Engineer: The target is an oxidoreductase from leotiomyceta, with this sequence: MLKNTDAEYPPTLIFTSATAALKGSANCASFATGKFAMRALAQSLAREFGPKGIHVNHAIIDGVIDIERTAHYKFDHPEAKIKPEAIADAYWYLHTQPRTCFTNEIDMRPAVEKW

The starting minibinder is: NELAKLIKKIAKEMGLEPFIEELKLENGVAPMIVVMKGDDDDPDEYEEMKELVPIVMPILQKRLQ

Structure prediction before any mutation:
């Protein structure tokens, strides 16, 4: 594709968070507030720094990542965990987006996971 | 860098524990990845997110080179 655009890719800030939706329970108000605070921070920085050419994104990893820490999680389906290489591909896509189309939030989830 | 300092300051004011990793290249700035933990977050989940970072950053670095 266009190798000479690699030096022109914008600075990219990727907030990486995990699934944490415990909405509606009595003990989740402070937890939900904290998660919304992180999302609000990412949005605020995107609004402030986007015009300065900095791509700010909030990436939600809505599944178990296939890494050594999670090896003990056993699933029947071979595609139940998110491959870290697939996350890297998504982050590369974010980093290489044109200034005319910054993605502010993505939600990544195994296709087979019920949610 | 100044953005990382700002993020750390704001995270502490919000009661969040930040983890920030950035790549630096001679001719540019690579992606910066931020992971945060609040008081109610599962610590195993936070560690999982942090362990992702050293796996994806080298992949991104190779593509920038």
């Amino acid at each position: 594709m266009l190798k000479n655009t690699d030096a022109e890719y914008p600075p990219t800030l990727i907030f990486t968070s995990a699934t944490a939706a415990l909405k509606g329970s009595a003990n989740c108000a402070s937890f939900a507030t904290g998660k919304f605070a992180m999302r609000a921070l990412a949005q605020s920085l995107a609004r402030e720094f986007g015009p300065k050419g900095i791509h700010v994104n909030h990436a939600i990893i809505d599944g178990v990542i296939d890494i050594e820490r999670t090896a003990h999680y056993k699933f029947d389906h071979p595609e139940a965990k998110i491959k870290p290489e697939a996350i890297a591909d998504a982050y590369w896509y974010l980093h290489t987006q044109p200034r005319t189309c910054f993605t502010n939030e993505i939600d990544m989830r195994p296709a087979v996971e019920k949610w | 860098n100044e953005l990382a300092k700002l993020i750390k300051k704001i995270a502490k004011e919000m009661g969040l524990e930040p983890f920030i990793e950035e790549l630096k290249l001679e001719n540019g700035v690579a992606p910066m990845i931020v992971v945060m933990k609040g008081d109610d977050d599962d610590p195993d989940e936070y560690e999982e997110m942090k362990e992702l970072v050293p796996i994806v950053m080298p992949i991104l670095q190779k593509r920038l080179q």

Analyst: All structures and binding effects here are computed, not measured.

Engineer: What happens to binding if we go with p.Asp40Asn/p.Glu48Ile in the binder?

Analyst: Predicted binding gets weaker, so the parent sequence stays. Binder loop residue 40 leaves target Phe31 to hydrogen-bond with Ser30, and binder Asp41 loses its salt bridge to target Lys35. In the binder's second helix, Ile48 lies against target Arg69 and Thr70 but lacks glutamate's hydrogen bond to the Ile65 backbone. Either polar loss could matter.

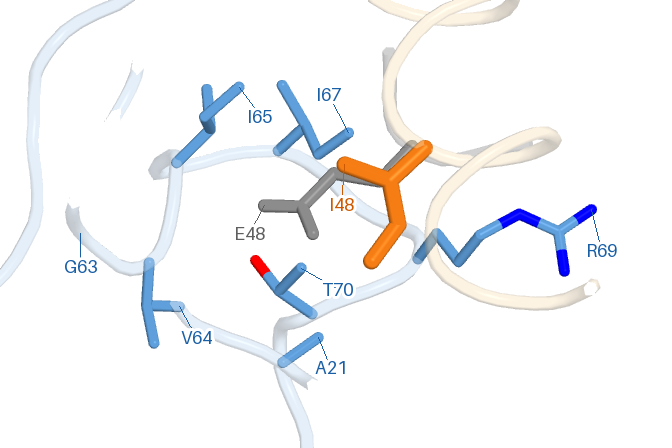
Binder p.Glu48Ile, old side chain gray and new orange, with target residues including Ile65, Arg69 and Thr70 in blue. The close-ups each come from a single predicted structure, whose polar contacts are dashed; the text goes by what most predictions agree on, which may be fewer bonds.

Engineer: Would you expect p.Asp39Pro to destabilise the complex?

Analyst: No, the complex is likely stabilised, and Pro39 joins the parent sequence. Neither residue at this loop position keeps contact with the target. Elsewhere, binder Leu3 gains target Leu13 and binder Asp40 leaves target Phe31. These contacts offer no clear explanation, though proline may stiffen the loop in a useful shape.

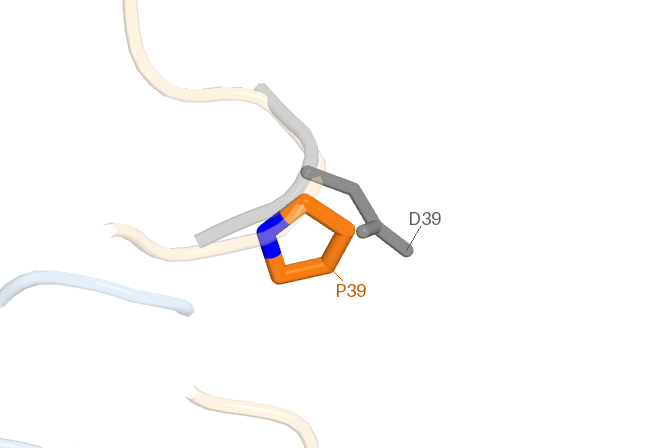
Binder p.Asp39Pro, with no target residue close enough to draw.

Engineer: What is the net effect of p.Met14Trp/p.Glu45His?

Analyst: A large predicted loss in binding, so both are dropped. In the binder's first helix, Trp14 keeps methionine's contacts with target Ala37 and Leu41 and adds Ala40. In the second, His45 only grazes target Ala18, where glutamate sat snugly. The indole may be too bulky, or the acid may be missed; this step cannot separate them.

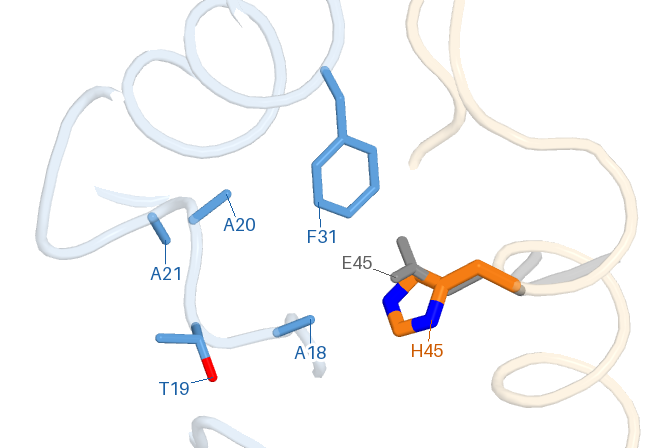
Binder p.Glu45His near target Ala18, Ala20 and Phe31.

Engineer: How does binding respond to p.Glu45Thr/p.Met49Ile/p.Leu60Val?

Analyst: It is predicted to get much weaker, and none is kept. Binder Thr45 still meets target Ala18, while binder Ile49 trades target Ile65 for Thr16. Binder Val60 touches target Ala88 instead of the rings of Tyr91 and Trp92. Lost aromatic packing may hurt, as may putting beta-branched residues into a helix.

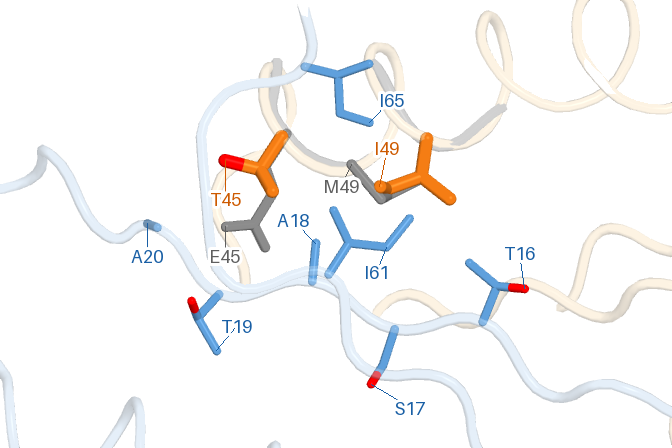
Binder p.Met49Ile/p.Glu45Thr with target Thr16, Ala18, Ile61 and Ile65.

Engineer: Would p.Pro31Gln/p.Val34Gln/p.Val35Thr destabilise the complex?

Analyst: Yes, likely by a lot, so the parent sequence stands. These sit on the binder strand that pairs with a target strand. Binder Gln31 adds a hydrogen bond to the target's Tyr91 backbone, Thr35 adds one to its Thr16 backbone, and Gln34 keeps the pairing with its Ile14 and Thr16. The new bonds may not repay the cost of burying polar groups beside target Leu13 and Phe15.

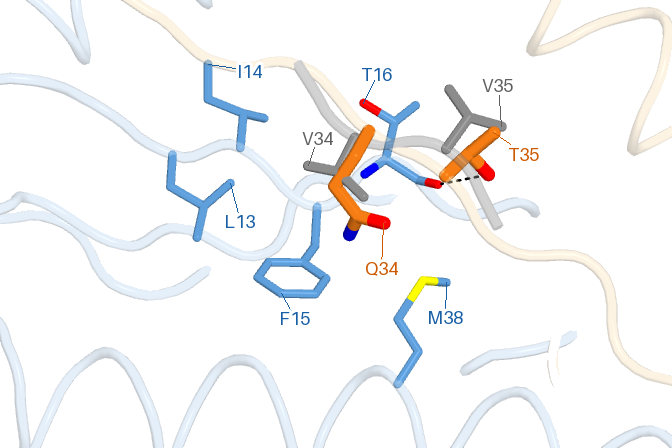
Binder p.Val34Gln/p.Val35Thr with target Leu13, Ile14, Phe15 and Thr16.

Engineer: What is the net effect when the parent sequence takes p.Pro31Ile/p.Glu48Ile?

Analyst: A predicted gain in binding, and both carry forward. Binder Ile31 rests on target His95 as proline did, and binder Ala30 gains a backbone hydrogen bond with target Thr12. Binder Ile48 again exchanges target Ile65 for Arg69, keeping Thr70. Since p.Glu48Ile also appears in a losing step, relieving the strand of proline is a plausible cause, though not an isolated one.

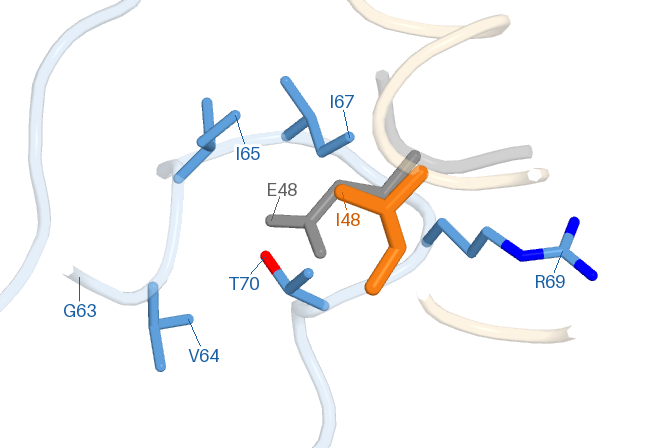
Binder p.Glu48Ile beside target Ile65, Ile67, Arg69 and Thr70.

Engineer: What happens if we go with p.Ile48Val/p.Leu60Phe/p.Arg63Met?

Analyst: Modelled binding weakens, so these are left behind. Binder Val48 keeps isoleucine's partners. Binder Phe60 holds target Tyr91 but swaps Trp92 for Ala88, and binder Met63 stays on target Trp92 without arginine's salt bridge to Asp89. Binder Met14 also loses target Leu41. The altered packing and the missing charge pair could both contribute.

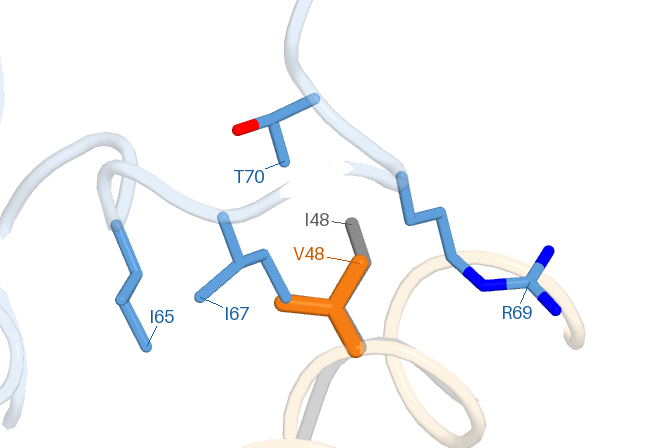
Binder p.Ile48Val with target Ile65, Ile67, Arg69 and Thr70.

Engineer: Would you expect p.Ala30Asp/p.Glu45Asp/p.Ile48Glu to destabilise the complex?

Analyst: No, stability likely stays about the same, and the parent sequence is retained. Binder Asp30 preserves the backbone bond to target Thr12. Binder residue 45, which by now reaches target Phe31 and Lys35, loses both on shortening and meets Lys23. Binder Glu48 regains the target's Ile65 backbone and forms a salt bridge with its Lys23. Gains and losses may cancel.

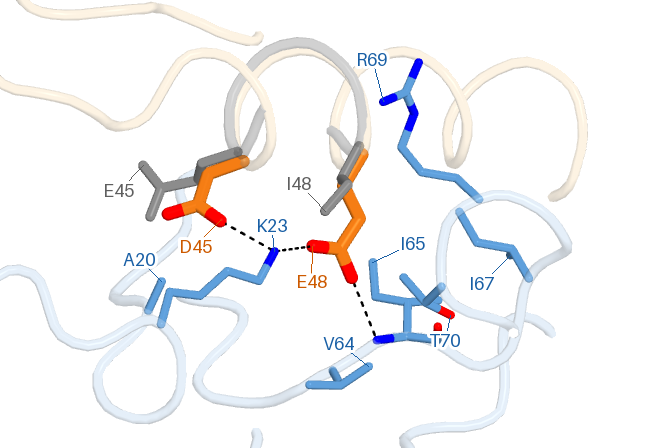
Binder p.Ile48Glu/p.Glu45Asp near target Lys23, Ile65 and Thr70.

Engineer: What is the net effect of p.Leu52Phe?

Analyst: Essentially none is predicted, so Leu52 stays. This second-helix leucine sits among target Ile65, Pro84 and Ile87. Phenylalanine keeps them and reaches Ile61 too. The hydrophobic patch seems to accept a ring without rewarding it.

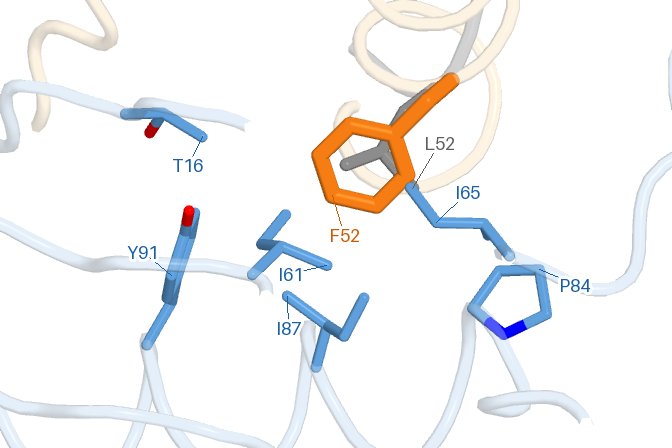
Binder p.Leu52Phe among target Ile61, Ile65, Pro84 and Ile87.

Engineer: What happens to binding with p.Ile31Lys/p.Ile48Phe?

Analyst: It falls sharply in the prediction, and neither is kept. Binder Lys31 still meets target His95, and binder Phe48 adds target Ile65 and Ile67. However, the binder loop loses its hold on target Ser30 and Lys35, and binder Leu3 leaves target Leu13. The ring may shift how the binder sits, or lysine may suit the strand poorly.

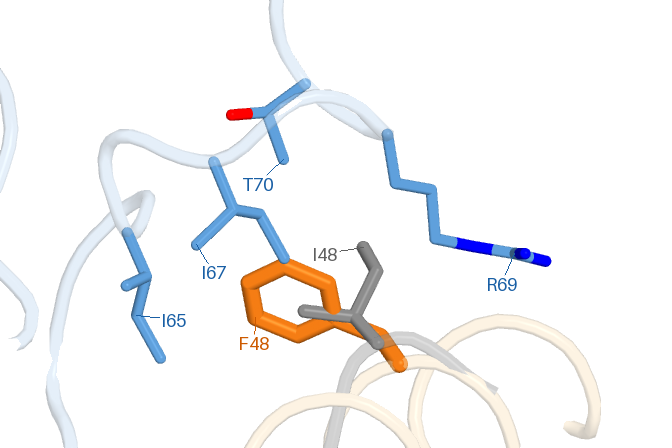
Binder p.Ile48Phe with target Ile65, Ile67, Arg69 and Thr70.

Engineer: Would p.Ile31Glu/p.Val34Ala/p.Asp42Asn make the complex less stable?

Analyst: Yes, likely far less, so the parent sequence holds. Binder Glu31 stays on target His95, and binder Ala34 keeps its backbone bonds and target Phe15. Binder loop residue 42 merely brushes target Leu22 instead of Phe31, and binder Leu3 loses target Leu13. Such modest shifts explain little, but alanine buries less surface than valine, and both strand mutations favor that conformation less.

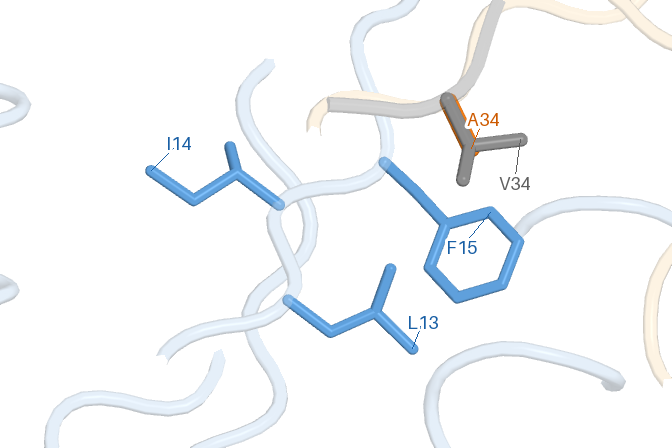
Binder p.Val34Ala beside target Leu13, Ile14 and Phe15.

Engineer: What is the net effect on binding of p.Leu64Asn?

Analyst: No real change is predicted, and Leu64 remains. Asparagine lies against target Trp92 as leucine does, and binder Leu60 picks up target Ala88. So near the binder's end, a hydrophobic side chain appears optional.

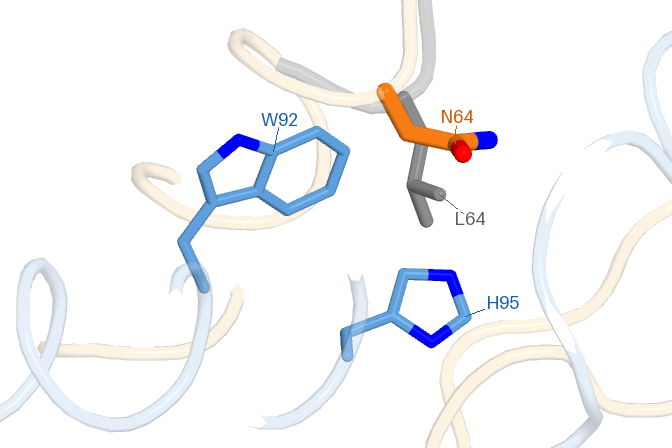
Binder p.Leu64Asn near target Trp92 and His95.

Engineer: What happens if we go with p.Asp44Trp/p.Arg63Tyr?

Analyst: Predicted binding is roughly unchanged, so neither is adopted. Binder Trp44 leans on target Arg69 in place of a salt bridge. Binder Tyr63 replaces the salt bridge to target Asp89 with a hydrogen bond and keeps Trp92. These new interactions may compensate for the charge pairs.

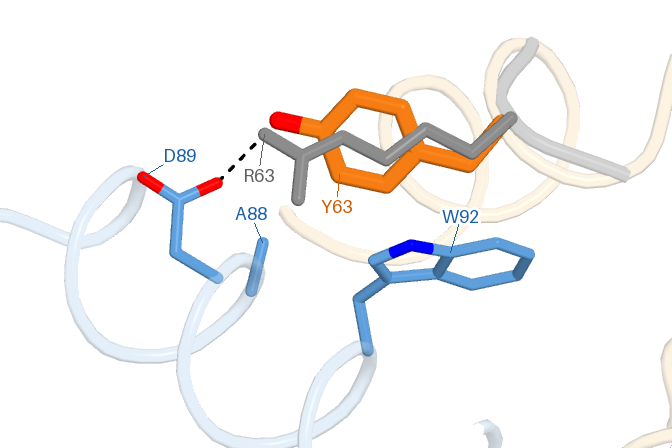
Binder p.Arg63Tyr with target Ala88, Asp89 and Trp92.

Engineer: Would you expect p.Glu22Met/p.Asp44Glu/p.Pro54Lys to destabilise the complex?

Analyst: No, it is likely stabilised, and all three enter the parent sequence. The longer binder Glu44 keeps the salt bridge to target Arg69 and also lies against it. Binder Met49 shifts from target Ile65 to Thr16 and Ser17. Binder positions 22 and 54 have no lasting target contact before or after, though removing proline may steady the second helix. No single mutation can take the credit.

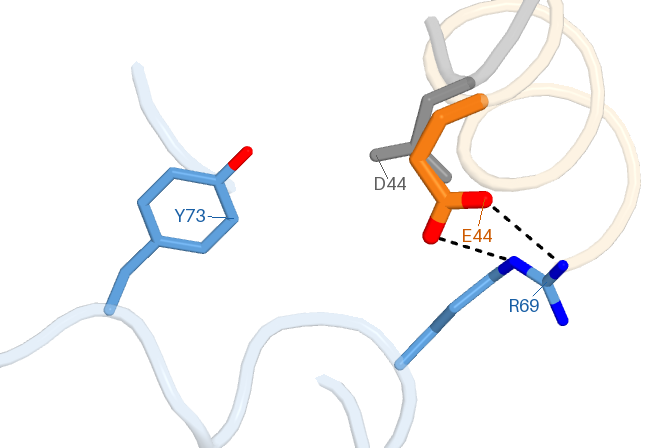
Binder p.Asp44Glu near target Arg69 and Tyr73.

Engineer: What is the net effect of p.Leu6Glu/p.Asp41Gly?

Analyst: About none in the prediction, and the parent sequence stays. Binder Glu6 gives up leucine's contact with target Phe49, and binder Gly41 cannot form the salt bridge to target Lys35. Binder Leu16 gains target Gly34. The lost contacts appear dispensable, or are offset.

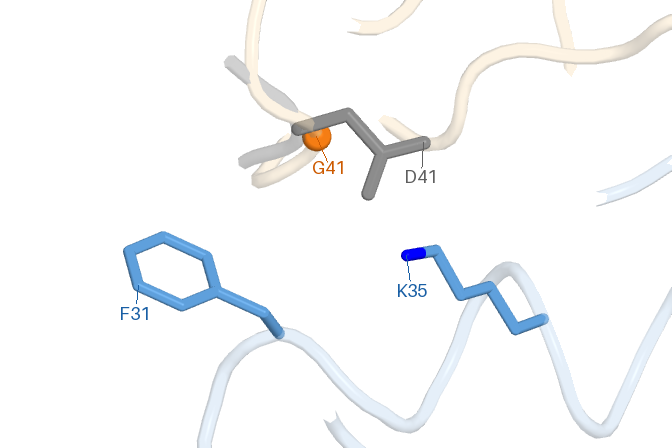
Binder p.Asp41Gly near target Phe31 and Lys35.

Engineer: How does binding respond to p.Ile48Ala?

Analyst: Computed binding hardly moves, so Ile48 stays. Alanine only skims target Ile67 and Arg69, where isoleucine rests on Arg69 and Thr70. Binder Glu51 gains a salt bridge to target Arg69 and hydrogen bonds to the Glu68 and Arg69 backbone, perhaps compensating. Isoleucine itself seems unnecessary here.

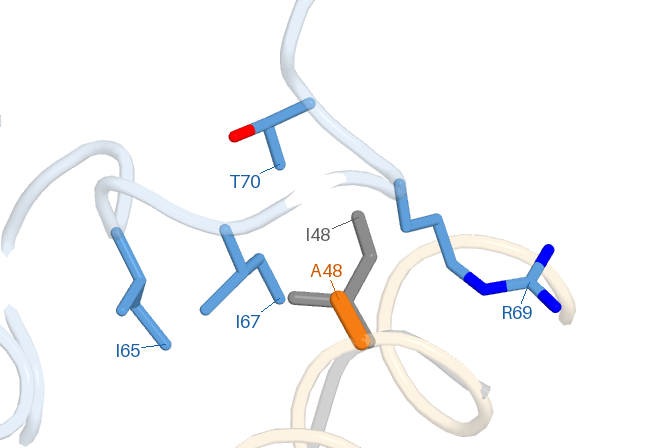
Binder p.Ile48Ala with target Ile65, Ile67, Arg69 and Thr70.

Engineer: Would p.Ile7Val/p.Val56Ala destabilise the complex?

Analyst: No, stability is likely much the same, and neither carries forward. Binder Val7 keeps target Phe15 but loses Leu13, while binder Ala56 scarcely reaches valine's partner, target Ala88. Both helix positions seem to tolerate a smaller nonpolar residue.

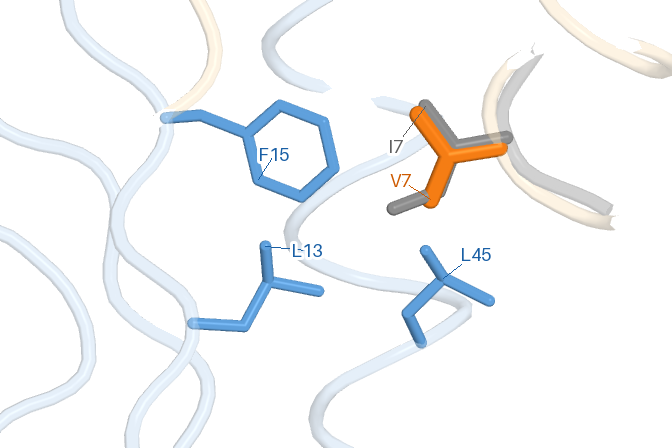
Binder p.Ile7Val near target Leu13, Phe15 and Leu45.

Engineer: What is the net effect of p.Asn27Gly/p.Ile55Leu/p.Leu60Tyr?

Analyst: A large predicted loss in binding, so all are dropped. Binder Gly27 loses a loop hydrogen bond to target Glu8. Binder Leu55 keeps target Ile67 but loses Pro84, and binder Tyr60 keeps target Tyr91 but loses Trp92. Each could contribute. Every replacement of binder Leu60 loses target Trp92 and fares worse, though always alongside other mutations.

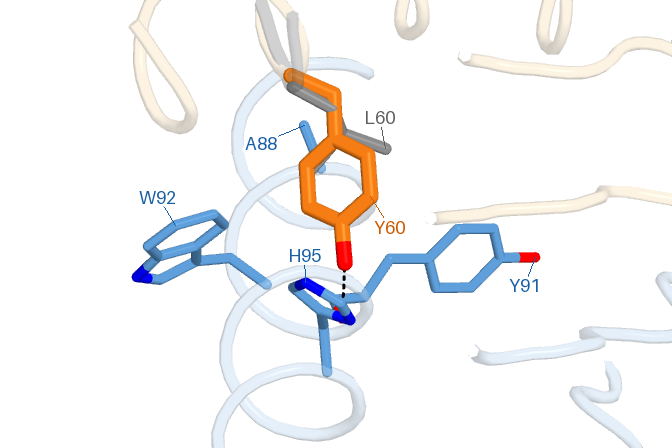
Binder p.Leu60Tyr with target Ala88, Tyr91, Trp92 and His95.

Engineer: Which design comes out best overall?

Analyst: The one carrying p.Glu22Met/p.Pro31Ile/p.Asp39Pro/p.Asp44Glu/p.Glu48Ile/p.Pro54Lys. It is predicted to bind far better than the start, with a confidently modelled interface. Its sequence is: NELAKLIKKIAKEMGLEPFIEMLKLENGVAIMIVVMKGPDDDPEEYEIMKELVKIVMPILQKRLQ

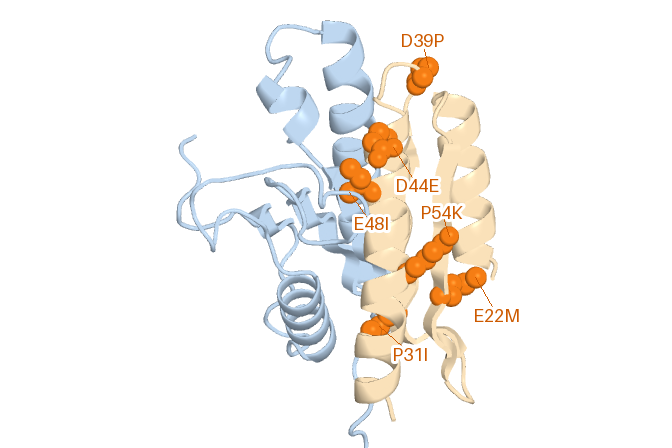
The final complex, target pale blue and binder pale orange, with side chains that differ from the start as orange spheres.

Engineer: What does this target want from a binder?

Analyst: The predictions favor a binder strand, residues 30 to 35, paired with the backbone of target Thr12, Ile14 and Thr16, with nonpolar, beta-branched side chains at binder positions 31, 34 and 35. Alongside it, they favor a hydrophobic helix face: binder Met49 on target Ile61, Leu52 and Ile55 around target Pro84, and Leu60 across target Tyr91 and Trp92. At the edges, binder Glu44 and Arg63 pair with target Arg69 and Asp89, although aromatic replacements that keep those partners are tolerated. The favored design has proline in the loop at 39, but not in the strand at 31 or the helix at 54.

Binder positions 48, 52 and 64 each accept a single mutation with little predicted effect. The predictions disfavor combinations that put polar residues at binder 31, 34 or 35, shrink Val34, replace Leu60, or add large rings at 14 or 48. Those warnings come from grouped mutations, so each individual cost remains an inference.